# Reading an Interface One Mutation at a Time: A Minibinder for a DUF4440 Protein

Our target is a DUF4440 domain-containing protein from *Roseomonas nepalensis*. The binder is a minibinder, a small protein of 92 residues. Every structure and every binding result in these notes is computed; nothing here has been measured.

Target sequence: MAVKAGTPVAPEDIALIRDWFARLAEHVRAVDFAPARALFAEDFIAFGTHTDFMNGRDNAEANQWRRVWPTIDGFTWRLDGVQAVVSPDRLHATGMAVWDSTGYREDGSPFDRLGRATVTFARETIGDPWVATHTHMSLFRGTPEVSHGRKPSRS

Starting binder sequence: SHFSFYGSFRRPTREGVRSARRQLLRRAREIERGEMSPERRASFRRTLERILAFYAAALARADDDDDDDDDSYDADDVRALIALIRYLLERL

Predicted starting complex, target first:
């Protein structure tokens, strides 16, 4: 029996994965960390866009979310293009998505800050919301490494 | 010192203004082709409003600056960029 990536996914399972992405984008745009925490397992494992492992939700919030989210605008997933693989028991999943956003150079000029993510999910019961267990965010090559925010303090 | 998320004005560079214009023209084509989702259009409107405020403030500061300032950007290029931003806001 051949292993396939293209196994059909129940419509309700992928709808919940899309909902997870949409809710995360809302929190990123609002720079709202408290409700974002509920989307992630306490012990989830992150890769940052520029870092190796960040183990734990507290670590990712302190060292990735708070450093990046305030510096960008318009974070939006291409939700129609989300691809997913779901385990036979429907309790684990992987979602893959592309995002659009705007970053800012030191001189204040905007640039496209596009990327893609792979996210693994788990849940205790079929029908429950998905909770992220691993995230890998990667900017497209050639994207400026640092975004300088919208209105930093003057020196 | 106080952290200010929106509290400072930066001076655009000539290169930055040119790059912003190219990117906004690309976005204009997406809008014309109906390629931007409603959610993306709403987010982009808010982003454009912030970018507009940035360039408008930069022009206002240039009017107050000494004439012998060696600033590299052309005020007419920024005015044209602002016009493009206002045009896009009308289309969203």

The binder opens with a loop, followed by two helices that carry the rest of the contacts. In the model, the loop runs past the target's Asp107 and toward its 148–154 stretch. There, the binder's Arg10 reaches the backbone of the target's Arg105 and Gly149, and the binder's Phe9 rests against the target's Arg154.

Helix 1 of the binder faces the target strand around Pro110 to Asp112. Ala20 lies on Pro110, Gln23 on Phe111, and Arg26 and Arg27 both form salt bridges with Asp112. Helix 2 contributes Arg40, paired with the target's Asp100, and Arg50, paired with its Asp73. It also offers Ile51 and Phe54, which cover Pro110 and Gly108.

The site is thus a patchwork of acidic spots, basic spots and a small nonpolar strip. Each design below changes the running best, and a mutation is carried forward only if it is predicted to improve binding. Try guessing each outcome before reading on.

## 1. S43E

The first mutation replaces Ser43, on helix 2 of the binder, with glutamate. The serine only grazes the target's Arg29, Gly74 and Thr76.

In the event of S43E, affinity for the target will probably decrease, and by a large margin. The running best is unchanged. The model gives no trustworthy placement for this design, so there are no new contacts to read. One possible reason is size: glutamate is much bulkier than serine, and this spot may have little room for it.

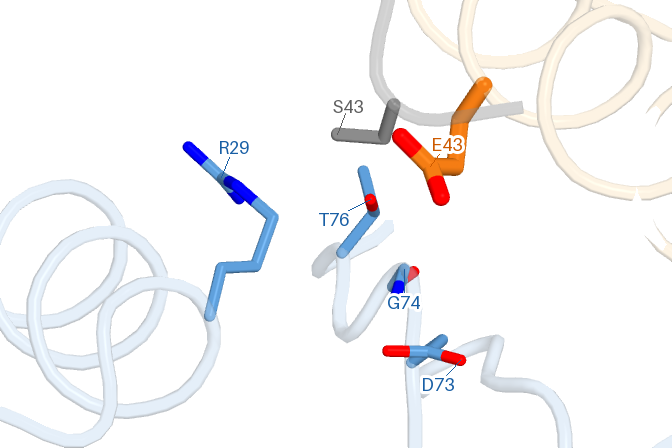
Close-up of S43E, with the old side chain in gray, the new one in orange and the target's Arg29, Asp73, Gly74 and Thr76 in blue. Dashes in these pictures mark polar contacts in a single prediction; only those that persist from model to model count as bonds in the text.

## 2. P12V

Pro12 sits in the binder's opening loop, where it makes only slight contact with the target's Asp107. This design puts valine there.

In the P12V variant, the predicted bond with the target is far weaker than in the running best, which stays as it was. Again the model cannot settle on a reliable pose. Both residues are nonpolar, so polarity is not the obvious culprit, and so light a contact does not explain so large a drop.

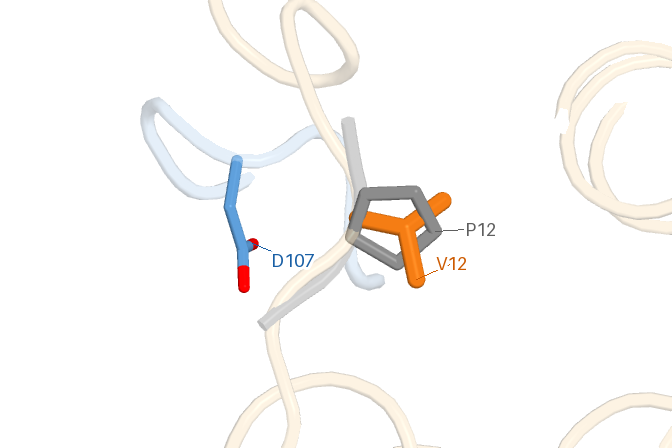
Close-up of P12V, the variant laid onto the earlier design's pose, with the target's Asp107.

## 3. T47L

Thr47, on helix 2 of the binder, lies against the target's Asp73 and Thr102. The mutation to leucine exchanges a small polar side chain for a larger, greasy one.

Assuming the binder acquires T47L, the complex with the target is predicted to be far less stable. The mutation is dropped, and no dependable pose is available for comparison. A plausible inference is that leucine, which cannot hydrogen-bond through its side chain, is a poor neighbor for a charged aspartate and a polar threonine.

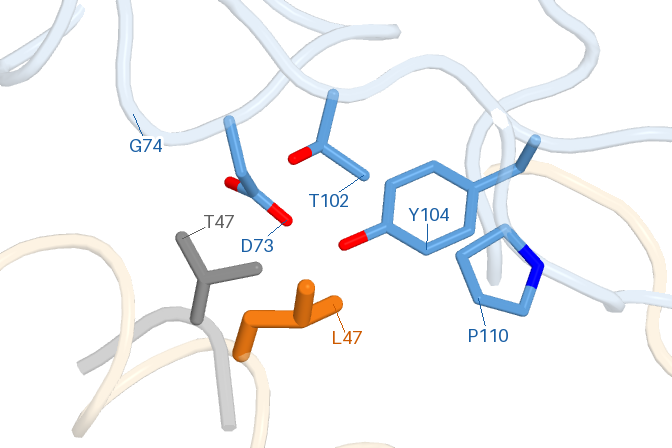
Close-up of T47L, with the target's Asp73, Gly74, Thr102, Tyr104 and Pro110.

## 4. Q23K

Gln23, on helix 1 of the binder, rests against the target's Phe111. Here it becomes lysine, with the acidic Asp112 of the target next door.

Q23K appears detrimental to predicted binding, and the running best stands. The binder takes up a different pose, in which Lys23 has no lasting contact with the target. The nearby acid might have seemed an invitation to a positive charge, but the model shows no such pairing. Perhaps a charged side chain is a poorer partner for the aromatic Phe111.

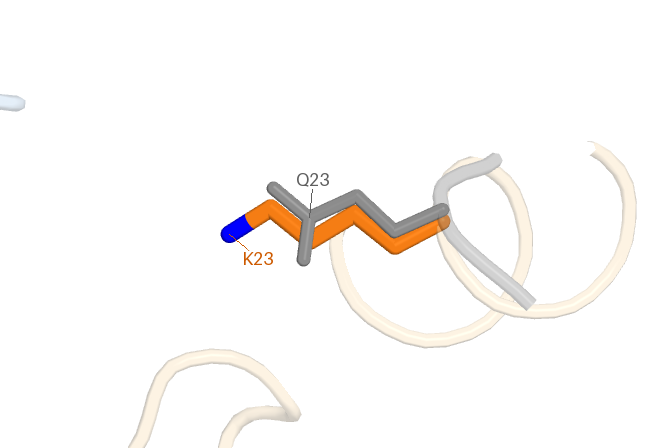
Close-up of Q23K, the old binder laid onto the new pose, with no target residue close enough to be drawn.

## 5. F9D

Phe9 belongs to the binder's loop and lies against the target's Arg154. The mutation swaps this large aromatic for a small acid.

The effect of F9D on predicted binding, judged against the running best, is an improvement, so Asp9 is carried forward. Surprisingly, Asp9 itself has no steady contact with the target, not even a salt bridge to Arg154. Elsewhere, the backbone of the binder's Ser4 gains a hydrogen bond with the backbone of the target's Lys151, while Arg10 no longer rests against Gly108. The contacts leave the gain largely unexplained, though they suggest that Phe9 was dispensable.

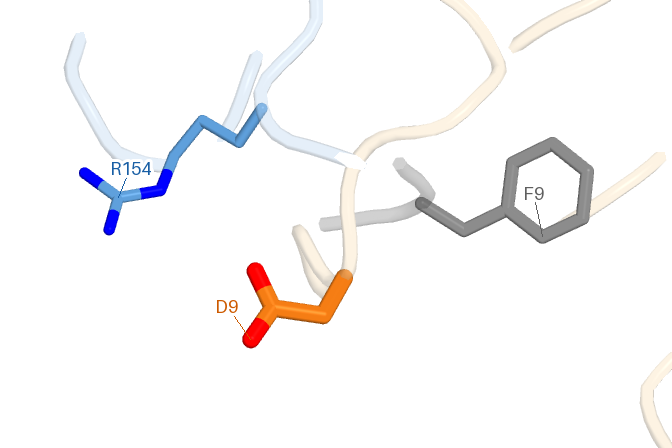
Close-up of F9D, with the target's Arg154.

## 6. S8N

Next door in the loop, Ser8 has no steady contact with the target. The design replaces it with asparagine, which is also polar but somewhat larger.

In the event of S8N, predicted affinity for the target will probably stay put, and the running best keeps its serine. Asn8 finds no lasting partner either. The binder's Arg10 does gain a side-chain hydrogen bond to the backbone of the target's Glu106, and Ser43 now lies against Gly74. Extra contacts, then, need not bring a predicted gain. The neutral result fits a position that faces no part of the target closely.

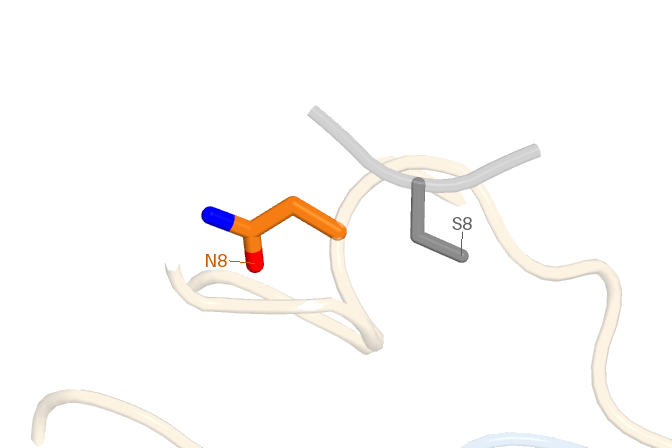
Close-up of S8N, the old binder laid onto the new pose, with no target residue close enough to be drawn.

## 7. F54V

Phe54, on helix 2 of the binder, covers the target's Gly108. Valine is also nonpolar but considerably smaller.

In the F54V variant, the predicted bond with the target is far weaker than in the running best, and the mutation is not kept. Val54 merely brushes Asp107. Arg10 loses its hydrogen bond to the backbone of His148, and Thr47 leaves Asp73, although it gains a hydrogen bond to Tyr104. The likely reason is size: valine seems too small to replace the surface that phenylalanine offers.

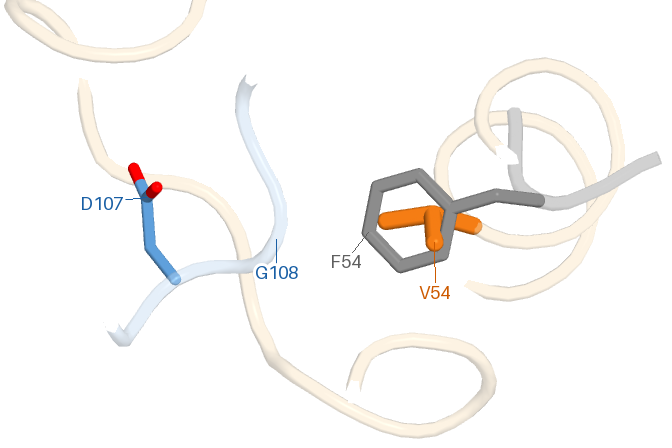
Close-up of F54V, with the target's Asp107 and Gly108.

## 8. R10N

Arg10 is the busiest residue of the binder's loop. It lies against the target's Asp107 and His148, and its side chain hydrogen-bonds to the backbone of His148 and Gly149. It also sits near Lys151, a like charge. The mutation makes it asparagine.

Assuming the binder acquires R10N, the complex is predicted to be far less stable, so arginine stays. The pose shifts, and Asn10 now rests against Lys151 alone. The backbone bond between the binder's His2 and the target's Ser153 disappears too, as does Ala20's contact with Pro110. Asparagine is shorter and uncharged, so it probably cannot do arginine's several jobs, even though it removes the clash of charges with Lys151.

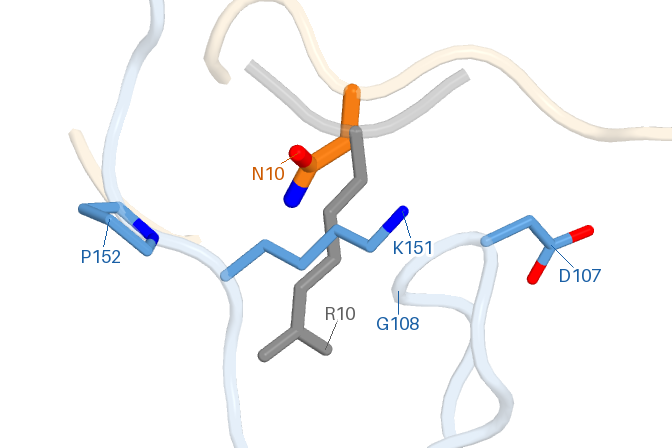
Close-up of R10N, the old binder laid onto the new pose, with the target's Asp107, Gly108, Lys151 and Pro152.

## 9. R27K

On helix 1, the binder's Arg27 forms a salt bridge with the target's Asp112. Lysine keeps the positive charge on a different side chain.

R27K appears beneficial to predicted binding, and Lys27 joins Asp9 in the running best. The salt bridge with Asp112 survives. Two contacts elsewhere are lost: the hydrogen bond from Thr13's backbone to Asp107, and Arg40's contact with Thr76. The kept charge explains why the change is tolerated, but nothing in the contacts shows why lysine should be better.

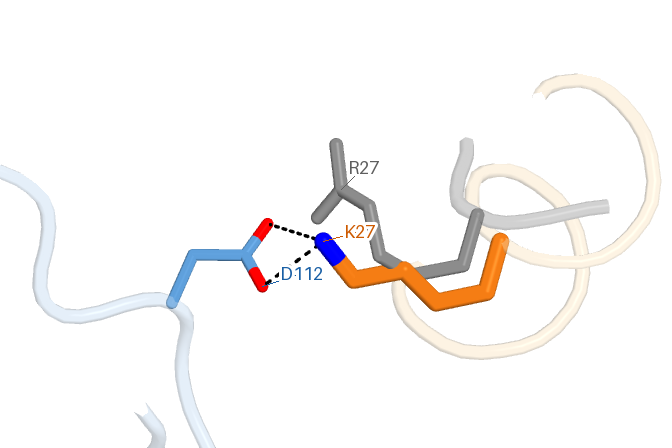
Close-up of R27K, with the target's Asp112.

## 10. Y6F

Tyr6, in the binder's loop, lies against the target's Tyr104 and Gly108. Phenylalanine differs from it only by lacking the hydroxyl group.

The effect of Y6F on predicted binding, judged against the running best, is a large reduction, and tyrosine remains. The model offers no pose firm enough to interpret. The lost hydroxyl is the only chemical difference, yet Tyr6 showed no hydrogen bond to the target, so the size of the drop is a puzzle.

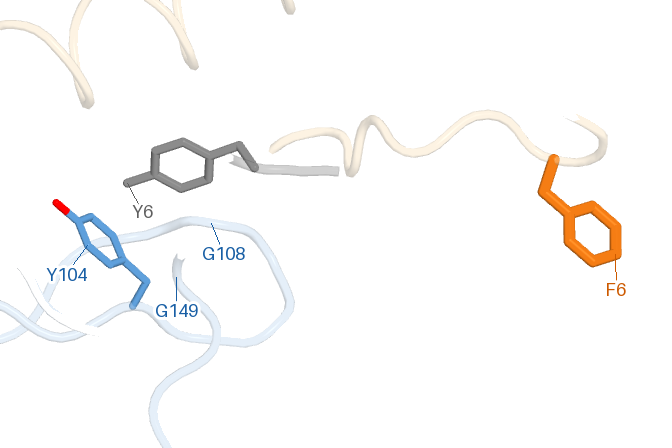
Close-up of Y6F, the variant laid onto the earlier design's pose, with the target's Tyr104, Gly108 and Gly149.

## 11. K27L

We return to position 27, where the binder's Lys27 now holds the salt bridge with the target's Asp112. Leucine is of moderate size but has no charge.

In the event of K27L, affinity for the target will probably decrease sharply, so lysine is retained. No reliable pose emerges. The inference here is straightforward: leucine cannot pair with an acid, whereas both arginine and lysine can.

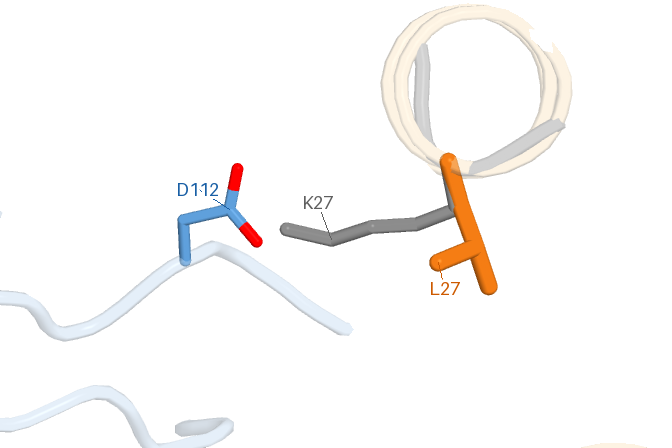
Close-up of K27L, the variant laid onto the earlier design's pose, with the target's Asp112.

## 12. H2S

His2, near the start of the binder's loop, shares a backbone-to-backbone hydrogen bond with the target's Ser153. Serine is a much smaller side chain.

In the H2S variant, the predicted bond with the target is far weaker than in the running best, which keeps its histidine. Ser2 has no lasting contact. Phe3 leaves the target's Pro70 and Ile51 leaves its Tyr104, while Thr13's backbone regains its hydrogen bond to Asp107. Since serine has a backbone too, the lost bond must reflect a change in how the loop lies; why the side chain matters so much is not clear.

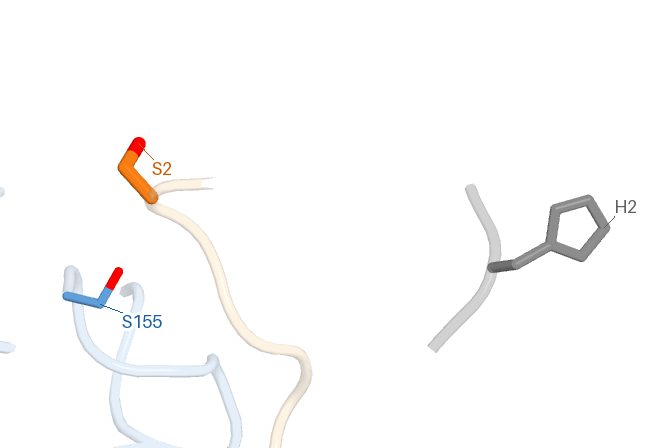
Close-up of H2S, the old binder laid onto the new pose, with the target's Ser155.

## 13. Y6T

Position 6 comes up again. The binder's Tyr6 still lies against the target's Tyr104 and Gly108, and this time it becomes threonine, which is far smaller but keeps a hydroxyl.

Assuming the binder acquires Y6T, the complex is predicted to be about as stable as before, and the running best is left alone. Thr6 makes no steady contact, and Phe5 moves off the target's Arg150. Arg10 exchanges its hydrogen bond to the backbone of Gly149 for one to the backbone of Glu106. Aromatic bulk therefore seems unnecessary here. Tyrosine and threonine share a hydroxyl that phenylalanine lacks, so some polarity may help, though no contact proves it.

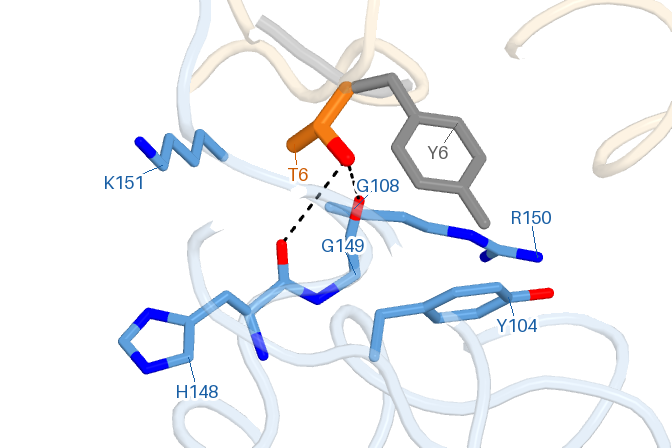
Close-up of Y6T, with the target's Tyr104, Gly108, His148, Gly149, Arg150 and Lys151.

## 14. F3Y

Phe3, in the binder's loop, nestles among the target's Val31, Pro70, Lys151 and Pro152. Tyrosine adds a hydroxyl to the same ring.

F3Y appears inconsequential for predicted binding, and phenylalanine stays. Tyr3 touches the same four residues. The shared aromatic ring probably accounts for the similarity.

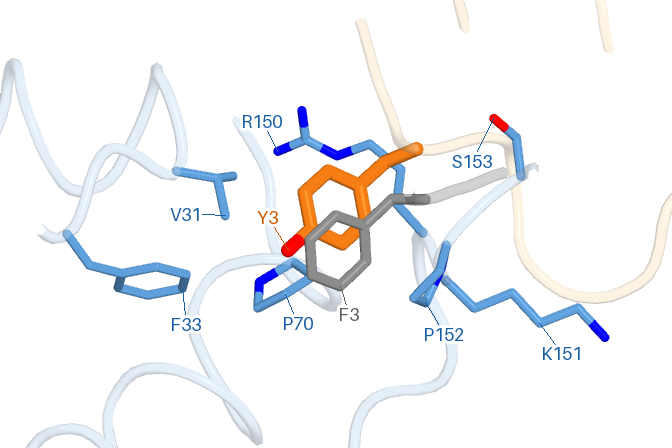
Close-up of F3Y, with the target's Val31, Phe33, Pro70, Arg150, Lys151, Pro152 and Ser153.

## 15. E39D

Glu39, on helix 2 of the binder, forms a salt bridge with the target's Arg29 and rests against Thr76. Aspartate has the same charge on a shorter side chain.

The effect of E39D on predicted binding, judged against the running best, is neutral, so glutamate is kept. Asp39 only skims Thr76 and Leu79, and the salt bridge is gone, probably because the side chain is shorter. Arg10 meanwhile gains contacts with Glu106 and Asp107, which may or may not offset the loss.

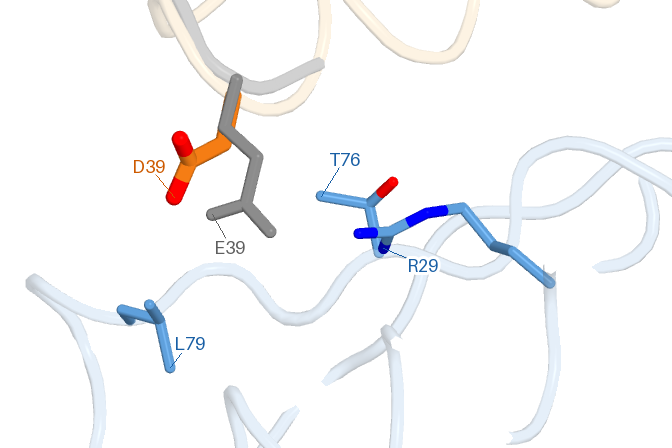
Close-up of E39D, with the target's Arg29, Thr76 and Leu79.

## 16. Q23W

In the running best, the binder's Gln23 lies against the target's Pro110, Phe111 and Asp112, and hydrogen-bonds to Asp112. The mutation installs tryptophan, the largest aromatic.

In the event of Q23W, predicted affinity for the target will probably increase, and Trp23 is carried forward with Asp9 and Lys27. It rests against Thr102, Pro110 and Phe111 while keeping a hydrogen bond to Asp112, and Arg40 regains contact with Thr76. A broad aromatic surface likely suits the nonpolar pair of Pro110 and Phe111.

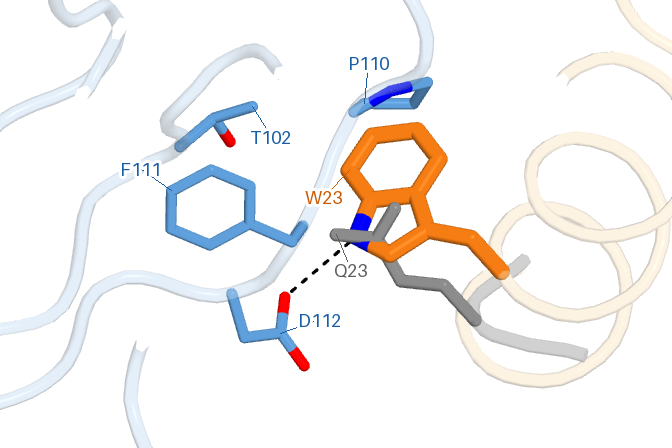
Close-up of Q23W, with the target's Thr102, Pro110, Phe111 and Asp112.

## 17. F3Y

The same mutation at position 3 is now tried alongside Trp23. In this setting, the binder's Phe3 lies against the target's Pro70 and Arg150.

In the F3Y variant, the predicted bond with the target is about as strong as in the running best, which remains unchanged. Tyr3 also reaches Lys151 and Pro152, and Arg10 rests against Glu106, yet no gain is predicted. As before, either aromatic seems to serve.

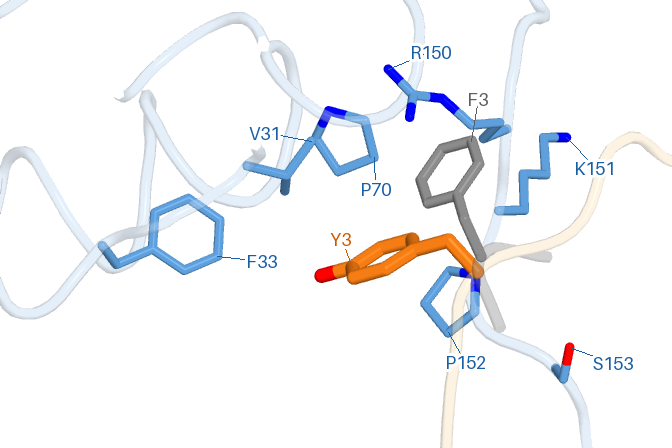
Close-up of F3Y, with the target's Val31, Phe33, Pro70, Arg150, Lys151, Pro152 and Ser153.

## The best design and what this target wants

The overall best design carries F9D, R27K and Q23W, and is predicted to bind far better than the starting binder.

Final binder sequence: SHFSFYGSDRRPTREGVRSARRWLLRKAREIERGEMSPERRASFRRTLERILAFYAAALARADDDDDDDDDSYDADDVRALIALIRYLLERL

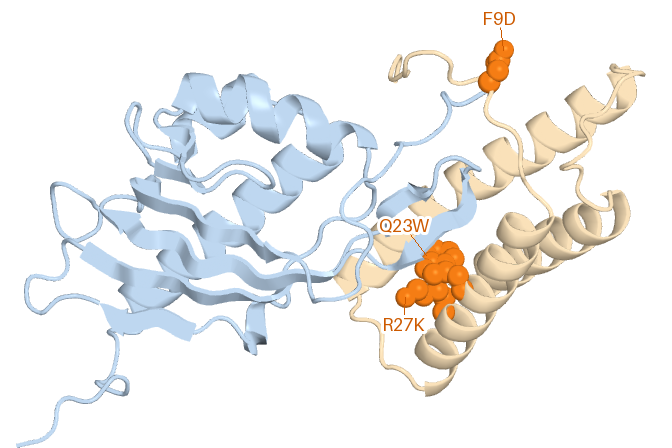
The whole final complex, with the target in pale blue, the binder in pale orange and the side chains that differ from the start shown as orange spheres.

The predictions favor a binder that matches this patchwork site piece by piece. On helix 1, position 27 wants a positive charge facing the target's Asp112: lysine fares better than arginine, and leucine fails badly. Position 23 favors a broad aromatic over Pro110 and Phe111; glutamine is acceptable, while lysine is worse.

On helix 2, position 54 calls for a large aromatic over Gly108, since valine falls well short. Position 47 prefers small, polar threonine beside Asp73 and Thr102, and position 43 prefers small serine to glutamate. An acid at position 39 is sensible near Arg29, but its salt bridge does not look essential.

In the loop, position 10 needs arginine's reach and charge, and position 3 accepts either phenylalanine or tyrosine. Position 6 tolerates tyrosine or threonine but not phenylalanine. Histidine at 2 and proline at 12 are best left alone, though the contacts do not fully say why. Position 9 does better with aspartate than with phenylalanine, again for reasons that remain open.

What to avoid, then, is greasy leucine beside the target's acids, shortened side chains where arginine or phenylalanine does the work, and the assumption that more contacts mean tighter binding. Several designs gained contacts with no predicted benefit.